# Swapping residues in a minibinder against a SnoaL-like domain

The target was a SnoaL-like domain-containing protein. The site lay where its N-terminal helices meet a loop and the edge of a strand, and an 89-residue helical minibinder was modelled against it.

Target sequence: MSNLETAKAMIAAYNAQDVDTYVSYMTDDACEANYRGDVVREGKEGTRSGLAAAFARWPQNHAEIKDAQQVGTYVLMREHVTRGPATDGSPLVEPFDVVAVYSFEGDKCSRVEFIR

Starting binder: MSIIEKVREIREKVEEAIENNDKATLDALAKEKFELAADLKKAGIDPVRLENQIRNLKEHLEDPAWKVAAKALLRYLDRLIEKIEKKLE

All structures and outcomes here were computed, and none was checked by experiment. Each mutant was made from and compared with the best design up to that point, called the template.

At the start, binder helix 4 ran past target A12, N15, Q60, H62 and E64. The following binder loop sat near the target's N-terminus, and helix 5 covered target A12, A13, A16 and T21.

## I3L and E59Q

The I3L/E59Q mutant gained predicted binding strength over the starting design. Binder position 3, in helix 1, had no steady target contact with either residue. In helix 4, E59 had hydrogen-bonded to target H62 but sat near the like charge of target E64. Q59 still lay against that glutamate, and now packed on target I65 and hydrogen-bonded to its backbone.

A neutral amide avoids charge repulsion and can donate a hydrogen bond to a strand edge, so E59Q was the likelier contributor, though it was not tested alone. Both swaps entered the template.

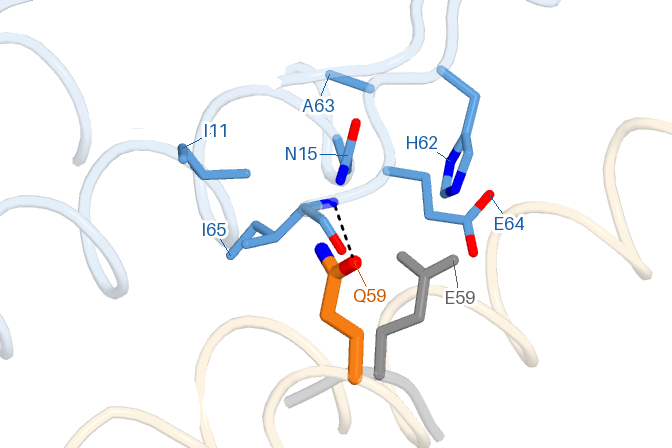
E59Q near target H62, E64 and I65, with the old side chain gray, the new one orange and target residues blue. Each close-up shows one of several predicted models, with close polar atoms joined by dashes; only those that persist from model to model count as bonds in the text.

## N56F and H60F

N56F with H60F sharply weakened predicted binding. In helix 4, N56 had hydrogen-bonded to target N15 and the backbone of A12, while H60 had bonded to the backbone of target K8 and rested on K8, I11 and A12. With both phenylalanines, the binder could not be placed reliably. Phenyl rings add bulk and cannot make those hydrogen bonds, but the pair left each swap's share unknown. The template stayed.

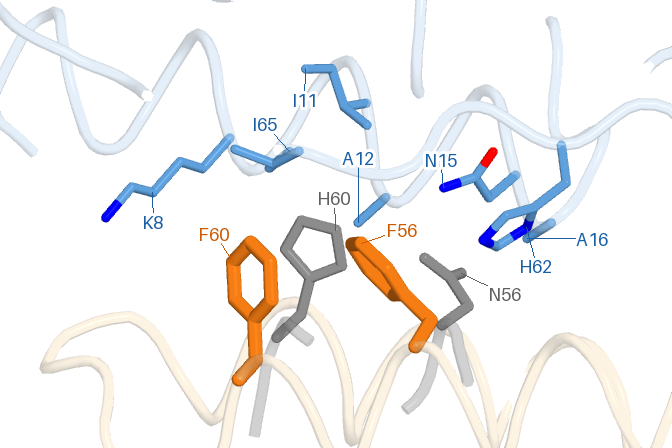
N56F and H60F beside target K8, I11, A12 and N15.

## N52S

Think of N52S as a large downgrade to predicted binding. N52, in helix 4, had hydrogen-bonded to the backbone of target Q60 and packed on H62. Serine held no steady contact, probably because it was too short to reach. Despite some new contacts elsewhere, binder D46 lost its bond to target Q60, and binder Q53 lost its bond to the target N15 backbone. The swap was dropped.

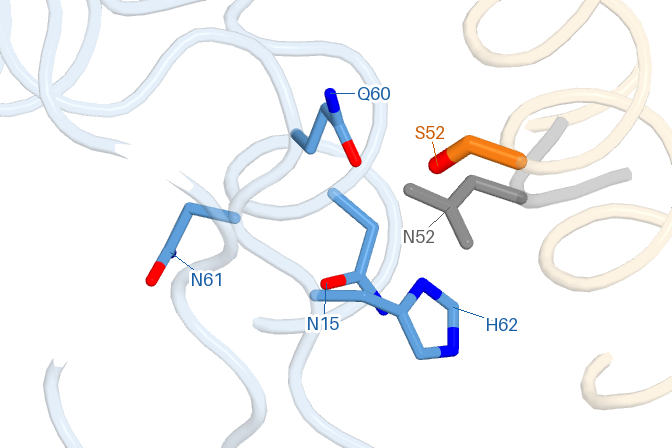
N52S facing target N15, Q60, N61 and H62.

## Q59D

The modelled interaction lost a great deal of strength with Q59D. Aspartate hydrogen-bonded to target H62, as the original glutamate had, but gave up the packing on target E64 and I65 and the bond to the I65 backbone. Binder N52 also let go of target Q60 and H62. A short acid seemed a poor match for a spot beside a target glutamate, and the template kept Q59.

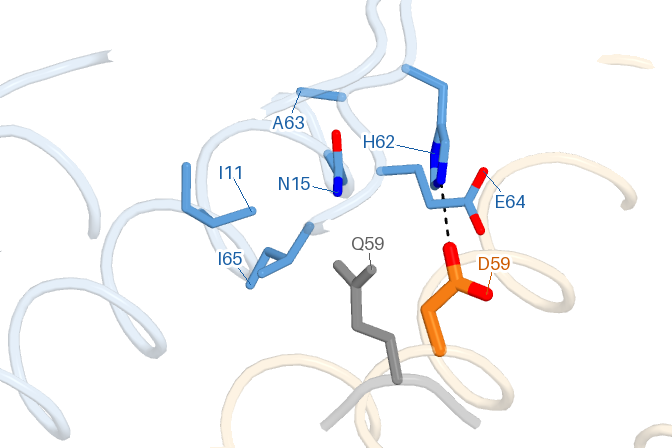
Q59D alongside target H62, A63, E64 and I65.

## R55Q and A72L

R55Q plus A72L greatly weakened predicted binding. Binder position 55, in helix 4, packed on target H62 either way, although glutamine removed a positive charge near target E64. In helix 5, A72 had touched only target A16, whereas leucine also reached A12, A13 and D18.

Meanwhile, binder V68 lost its packing on target A12 and A13, so leucine may have displaced a neighbor instead of filling a gap. The blame could not be divided, and neither swap was kept.

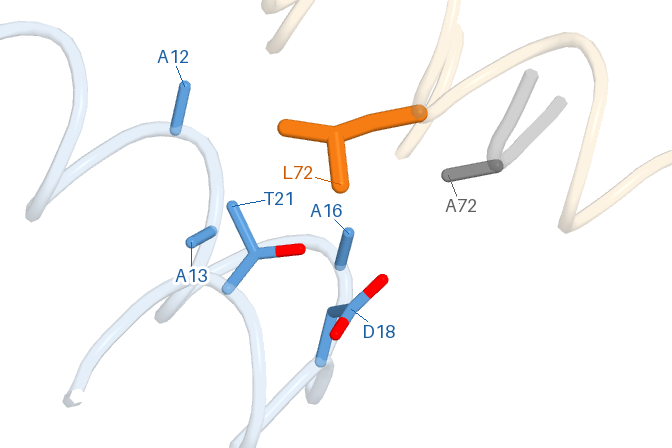
A72L over target A12, A13, A16 and D18.

## D46E and Q59K

D46E with Q59K amounted to a major downgrade in computed binding. D46, in the binder loop before helix 4, had hydrogen-bonded to target Q60, but the longer glutamate found no lasting partner. K59 lay against target H62 and lost the glutamine's contacts with target E64 and I65.

The whole binder shifted, and its N52 traded the target Q60 backbone for that of N15. Lysine might have looked like a partner for target E64, but no salt bridge appeared. The template was unchanged.

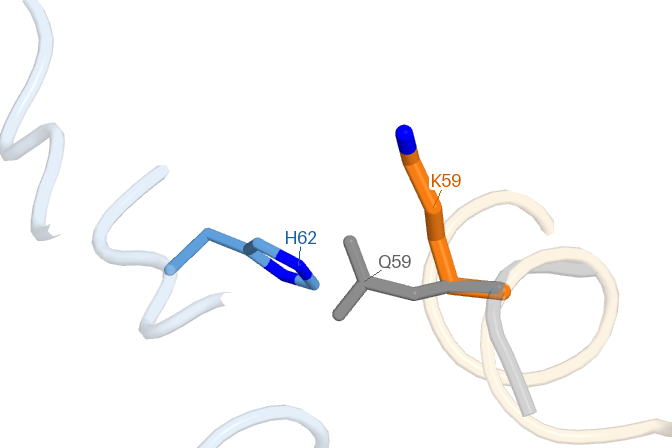
Q59K near target H62, with the old binder laid onto the new pose.

## H60I

The H60I mutant kept roughly the template's predicted strength. Isoleucine packed on target A12 but gave up the histidine's contacts with K8 and I11, including the bond to the K8 backbone. That bond was apparently dispensable, perhaps because a modest nonpolar side chain suited the target alanine well enough. With no clear gain, H60 stayed.

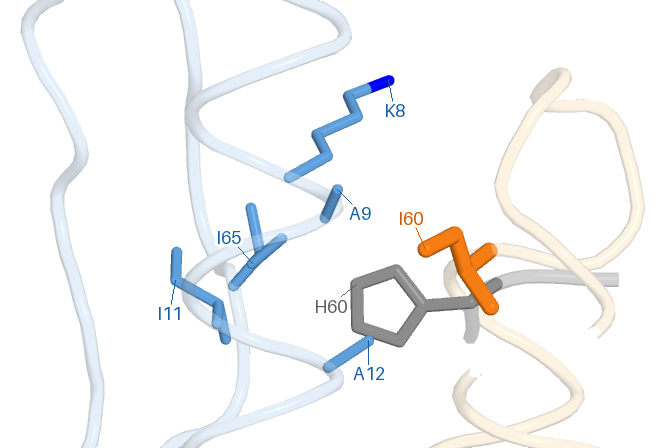
H60I next to target K8, I11 and A12.

## A72N

A72N weakened modelled binding by a wide margin. Asparagine still touched target A16 and added packing and a hydrogen bond with D18. Elsewhere, binder Q53 lost its bond to the target N15 backbone, and binder P64 left target M1.

As with leucine here, extra local contact came with losses farther away, suggesting that a larger residue disturbed how the helices sat. Alanine was retained.

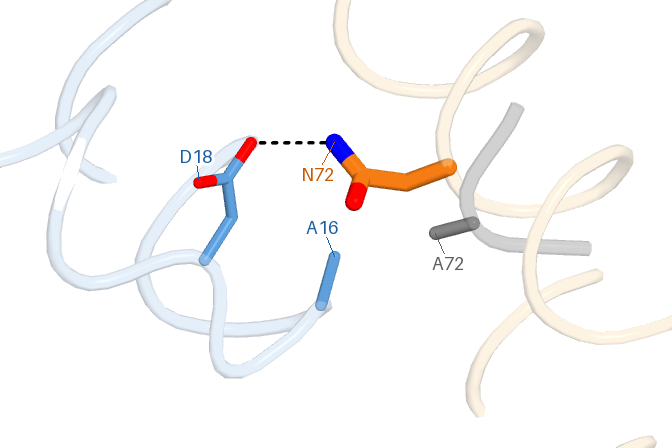
A72N beside target A16 and D18.

## N52S and A72L

Think of N52S with A72L as another steep downgrade in predicted binding. S52 only grazed target N15, N61 and H62, without the bond to the Q60 backbone. L72 spread across target A12, A13, A16, D18 and T21. Since N52S had been very costly alone, this showed only that the leucine's extra packing could not rescue it. Both swaps were discarded.

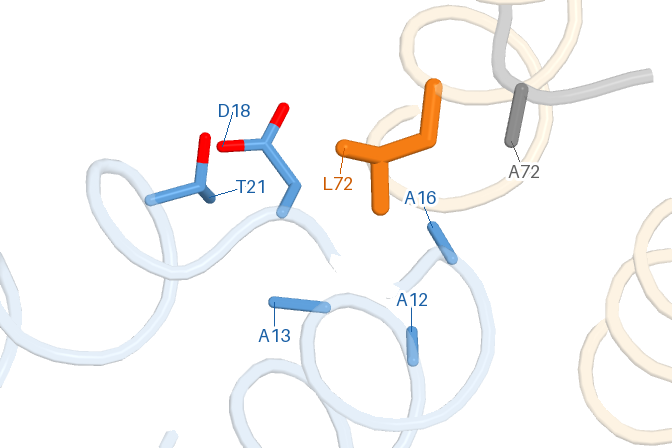
A72L against target A12, A13, A16, D18 and T21.

## R49Y and A65W

The R49Y/A65W mutant lost much of the template's predicted strength. R49, in helix 4, had only brushed target Q17, P59 and Q60, while A65, in the binder loop before helix 5, had packed on target A9. The mutant gave no trustworthy bound arrangement. Tryptophan may have been too large for an alanine's space, but tyrosine could also have been responsible. Neither was carried forward.

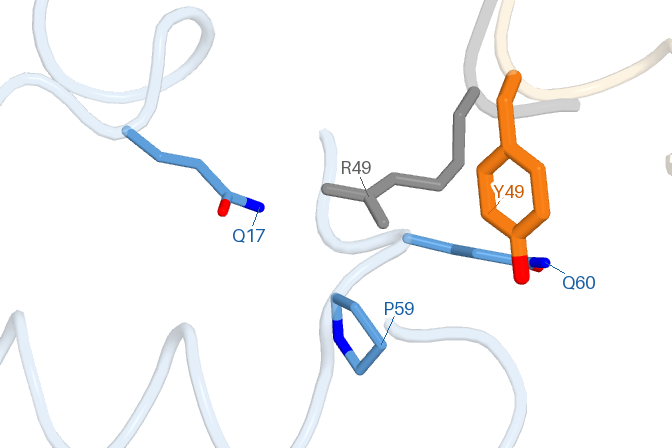
R49Y near target Q17, P59 and Q60, with the mutant laid onto the earlier design's pose.

## N56H

N56H drastically weakened predicted binding. This swap alone left the binder's placement uncertain. Asparagine's compact amide had bonded to both target N15 and the A12 backbone. Histidine can hydrogen-bond too, so this result and the earlier phenylalanine mutant suggested that size and geometry mattered, with little room for a ring. N56 remained.

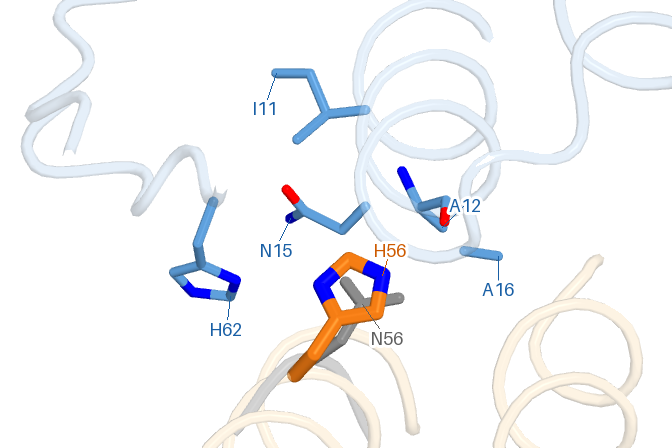
N56H by target A12, N15 and H62, with the mutant laid onto the earlier design's pose.

## E51K

Think of E51K as an upgrade to predicted binding. Binder position 51, in helix 4, made no steady target contact before or after, so the contacts did not explain the gain. Reversing the charge might have improved long-range attraction to an acidic target or helped the binder's own helix, but both were guesses. K51 joined the template.

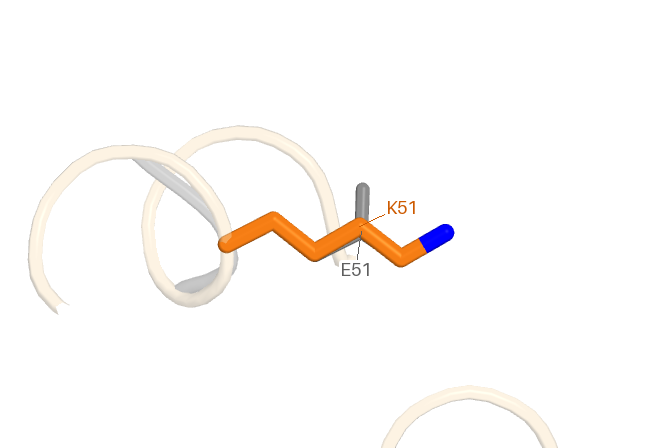
E51K, with no target residue close enough to be drawn.

## D46S and R75K

The computed interaction lost considerable strength with D46S and R75K. Serine merely skimmed target Q60, where aspartate had made a hydrogen bond. In helix 5, R75 had formed a salt bridge with target D18, but lysine had no steady contact despite carrying the same charge. Arginine's longer reach and broad guanidinium group may have been needed. Either loss could have driven the result, and the template kept both residues.

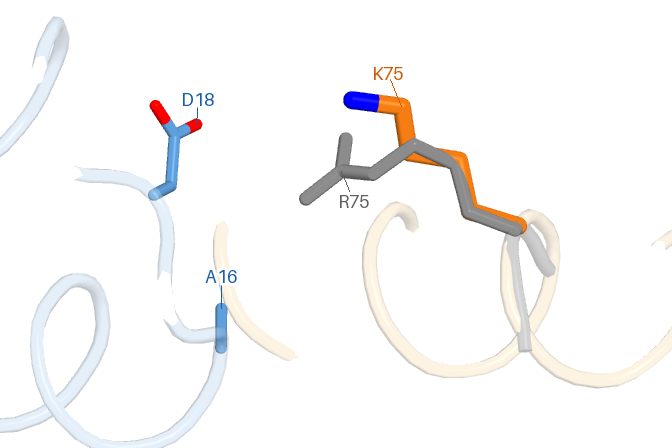
R75K near target A16 and D18.

## P64E and V68I

P64E with V68I strengthened predicted binding. In the binder loop, the new glutamate kept proline's packing on target M1 and E5. It also made a hydrogen bond to E5 through its own backbone, plausibly using the NH that proline lacks, although it brought like charges together.

In helix 5, I68 kept valine's contacts with target A12, A13 and T21 and extended to A9 and Y25, while binder A65 lost touch with A9. The extra methylene seemed to fill out this largely nonpolar patch. Neither swap was isolated, so they entered the template with shared credit.

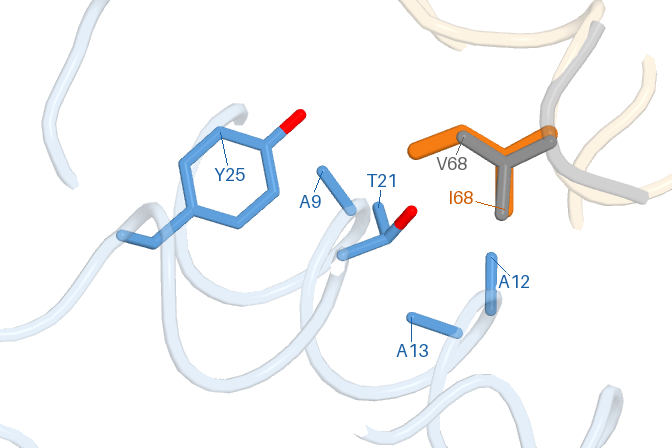
V68I among target A9, A12, A13, T21 and Y25.

## R55Y and N56H

R55Y with N56H came out as a severe downgrade to predicted binding. In this template, R55 had packed on target H62 and formed a salt bridge with target E64, and N56 still bonded to target A12 and N15. No convincing complex emerged for the mutant. N56H had already done that alone, so little could be learned about tyrosine. Both swaps were left behind.

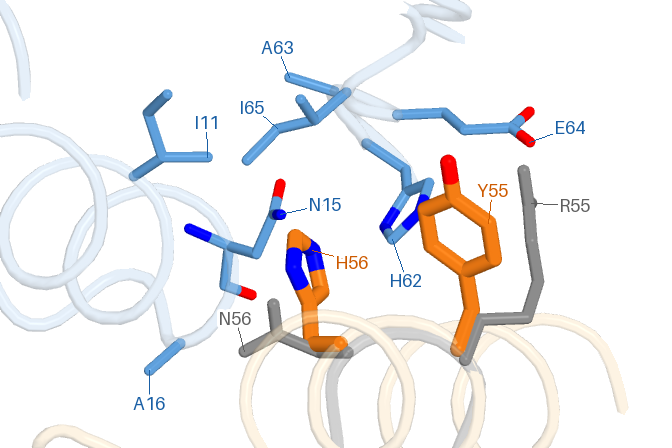
N56H and R55Y near target N15, H62 and E64, with the mutant laid onto the earlier design's pose.

## N52K and E64I

The N52K/E64I mutant fell far below the template in predicted strength. Binder N52 had held target Q60 and H62, and binder E64 had contacted target M1 and E5. After the swaps, the binder had no dependable placement. Given the serine result, losing asparagine's particular fit was a reasonable suspect, though isoleucine was not cleared. The template stood.

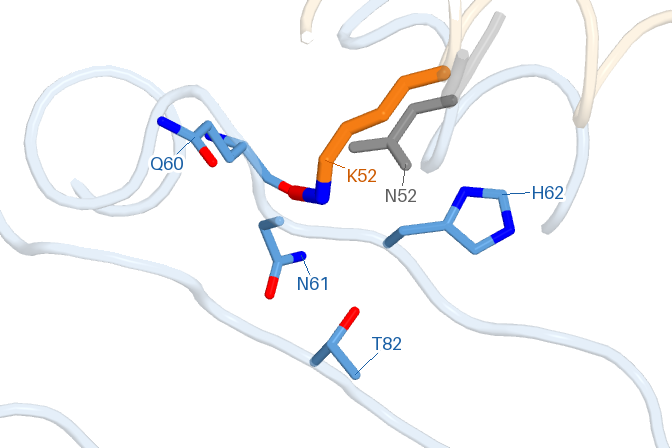
N52K beside target Q60, N61 and H62.

## What the predictions favored

The best design carried I3L, E51K, E59Q, P64E and V68I. Its predicted binding was far better than that of the start, and its interface was modelled with confidence.

Final binder: MSLIEKVREIREKVEEAIENNDKATLDALAKEKFELAADLKKAGIDPVRLKNQIRNLKQHLEDEAWKIAAKALLRYLDRLIEKIEKKLE

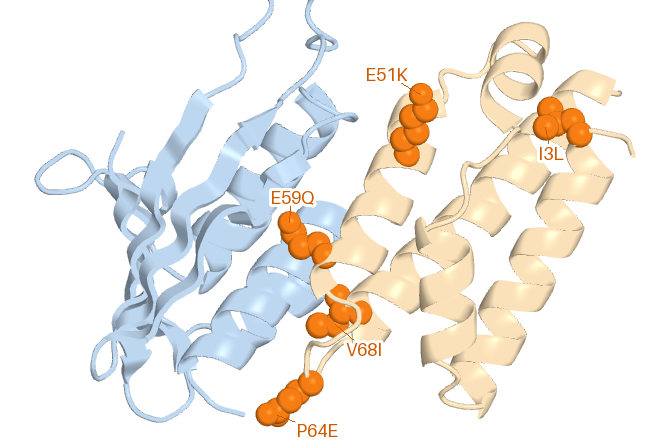
The final complex, with the target pale blue, the binder pale orange and the side chains that differ from the start as orange spheres.

The predictions favored amides along binder helix 4: N52 for the target Q60 backbone, N56 for target N15 and the A12 backbone, and Q59 for the strand backbone at target A63 and I65. Single swaps supported all three. Binder position 60 accepted either histidine or isoleucine, and position 51 preferred lysine to glutamate for reasons the contacts did not show.

On helix 5, the favored pattern was isoleucine at 68 over the patch from target A9 to Y25, with a small alanine at 72 against target A16. Around the edges, binder D46 met target Q60, binder R55 met target E64, binder R75 met target D18, and the backbone of binder E64 met target E5. Evidence for these edge residues and for I68 came only from paired swaps.

The changes to avoid were rings at binder position 56, replacing the asparagine at 52, charged residues at 59 and larger residues at 72, even when they added local contacts.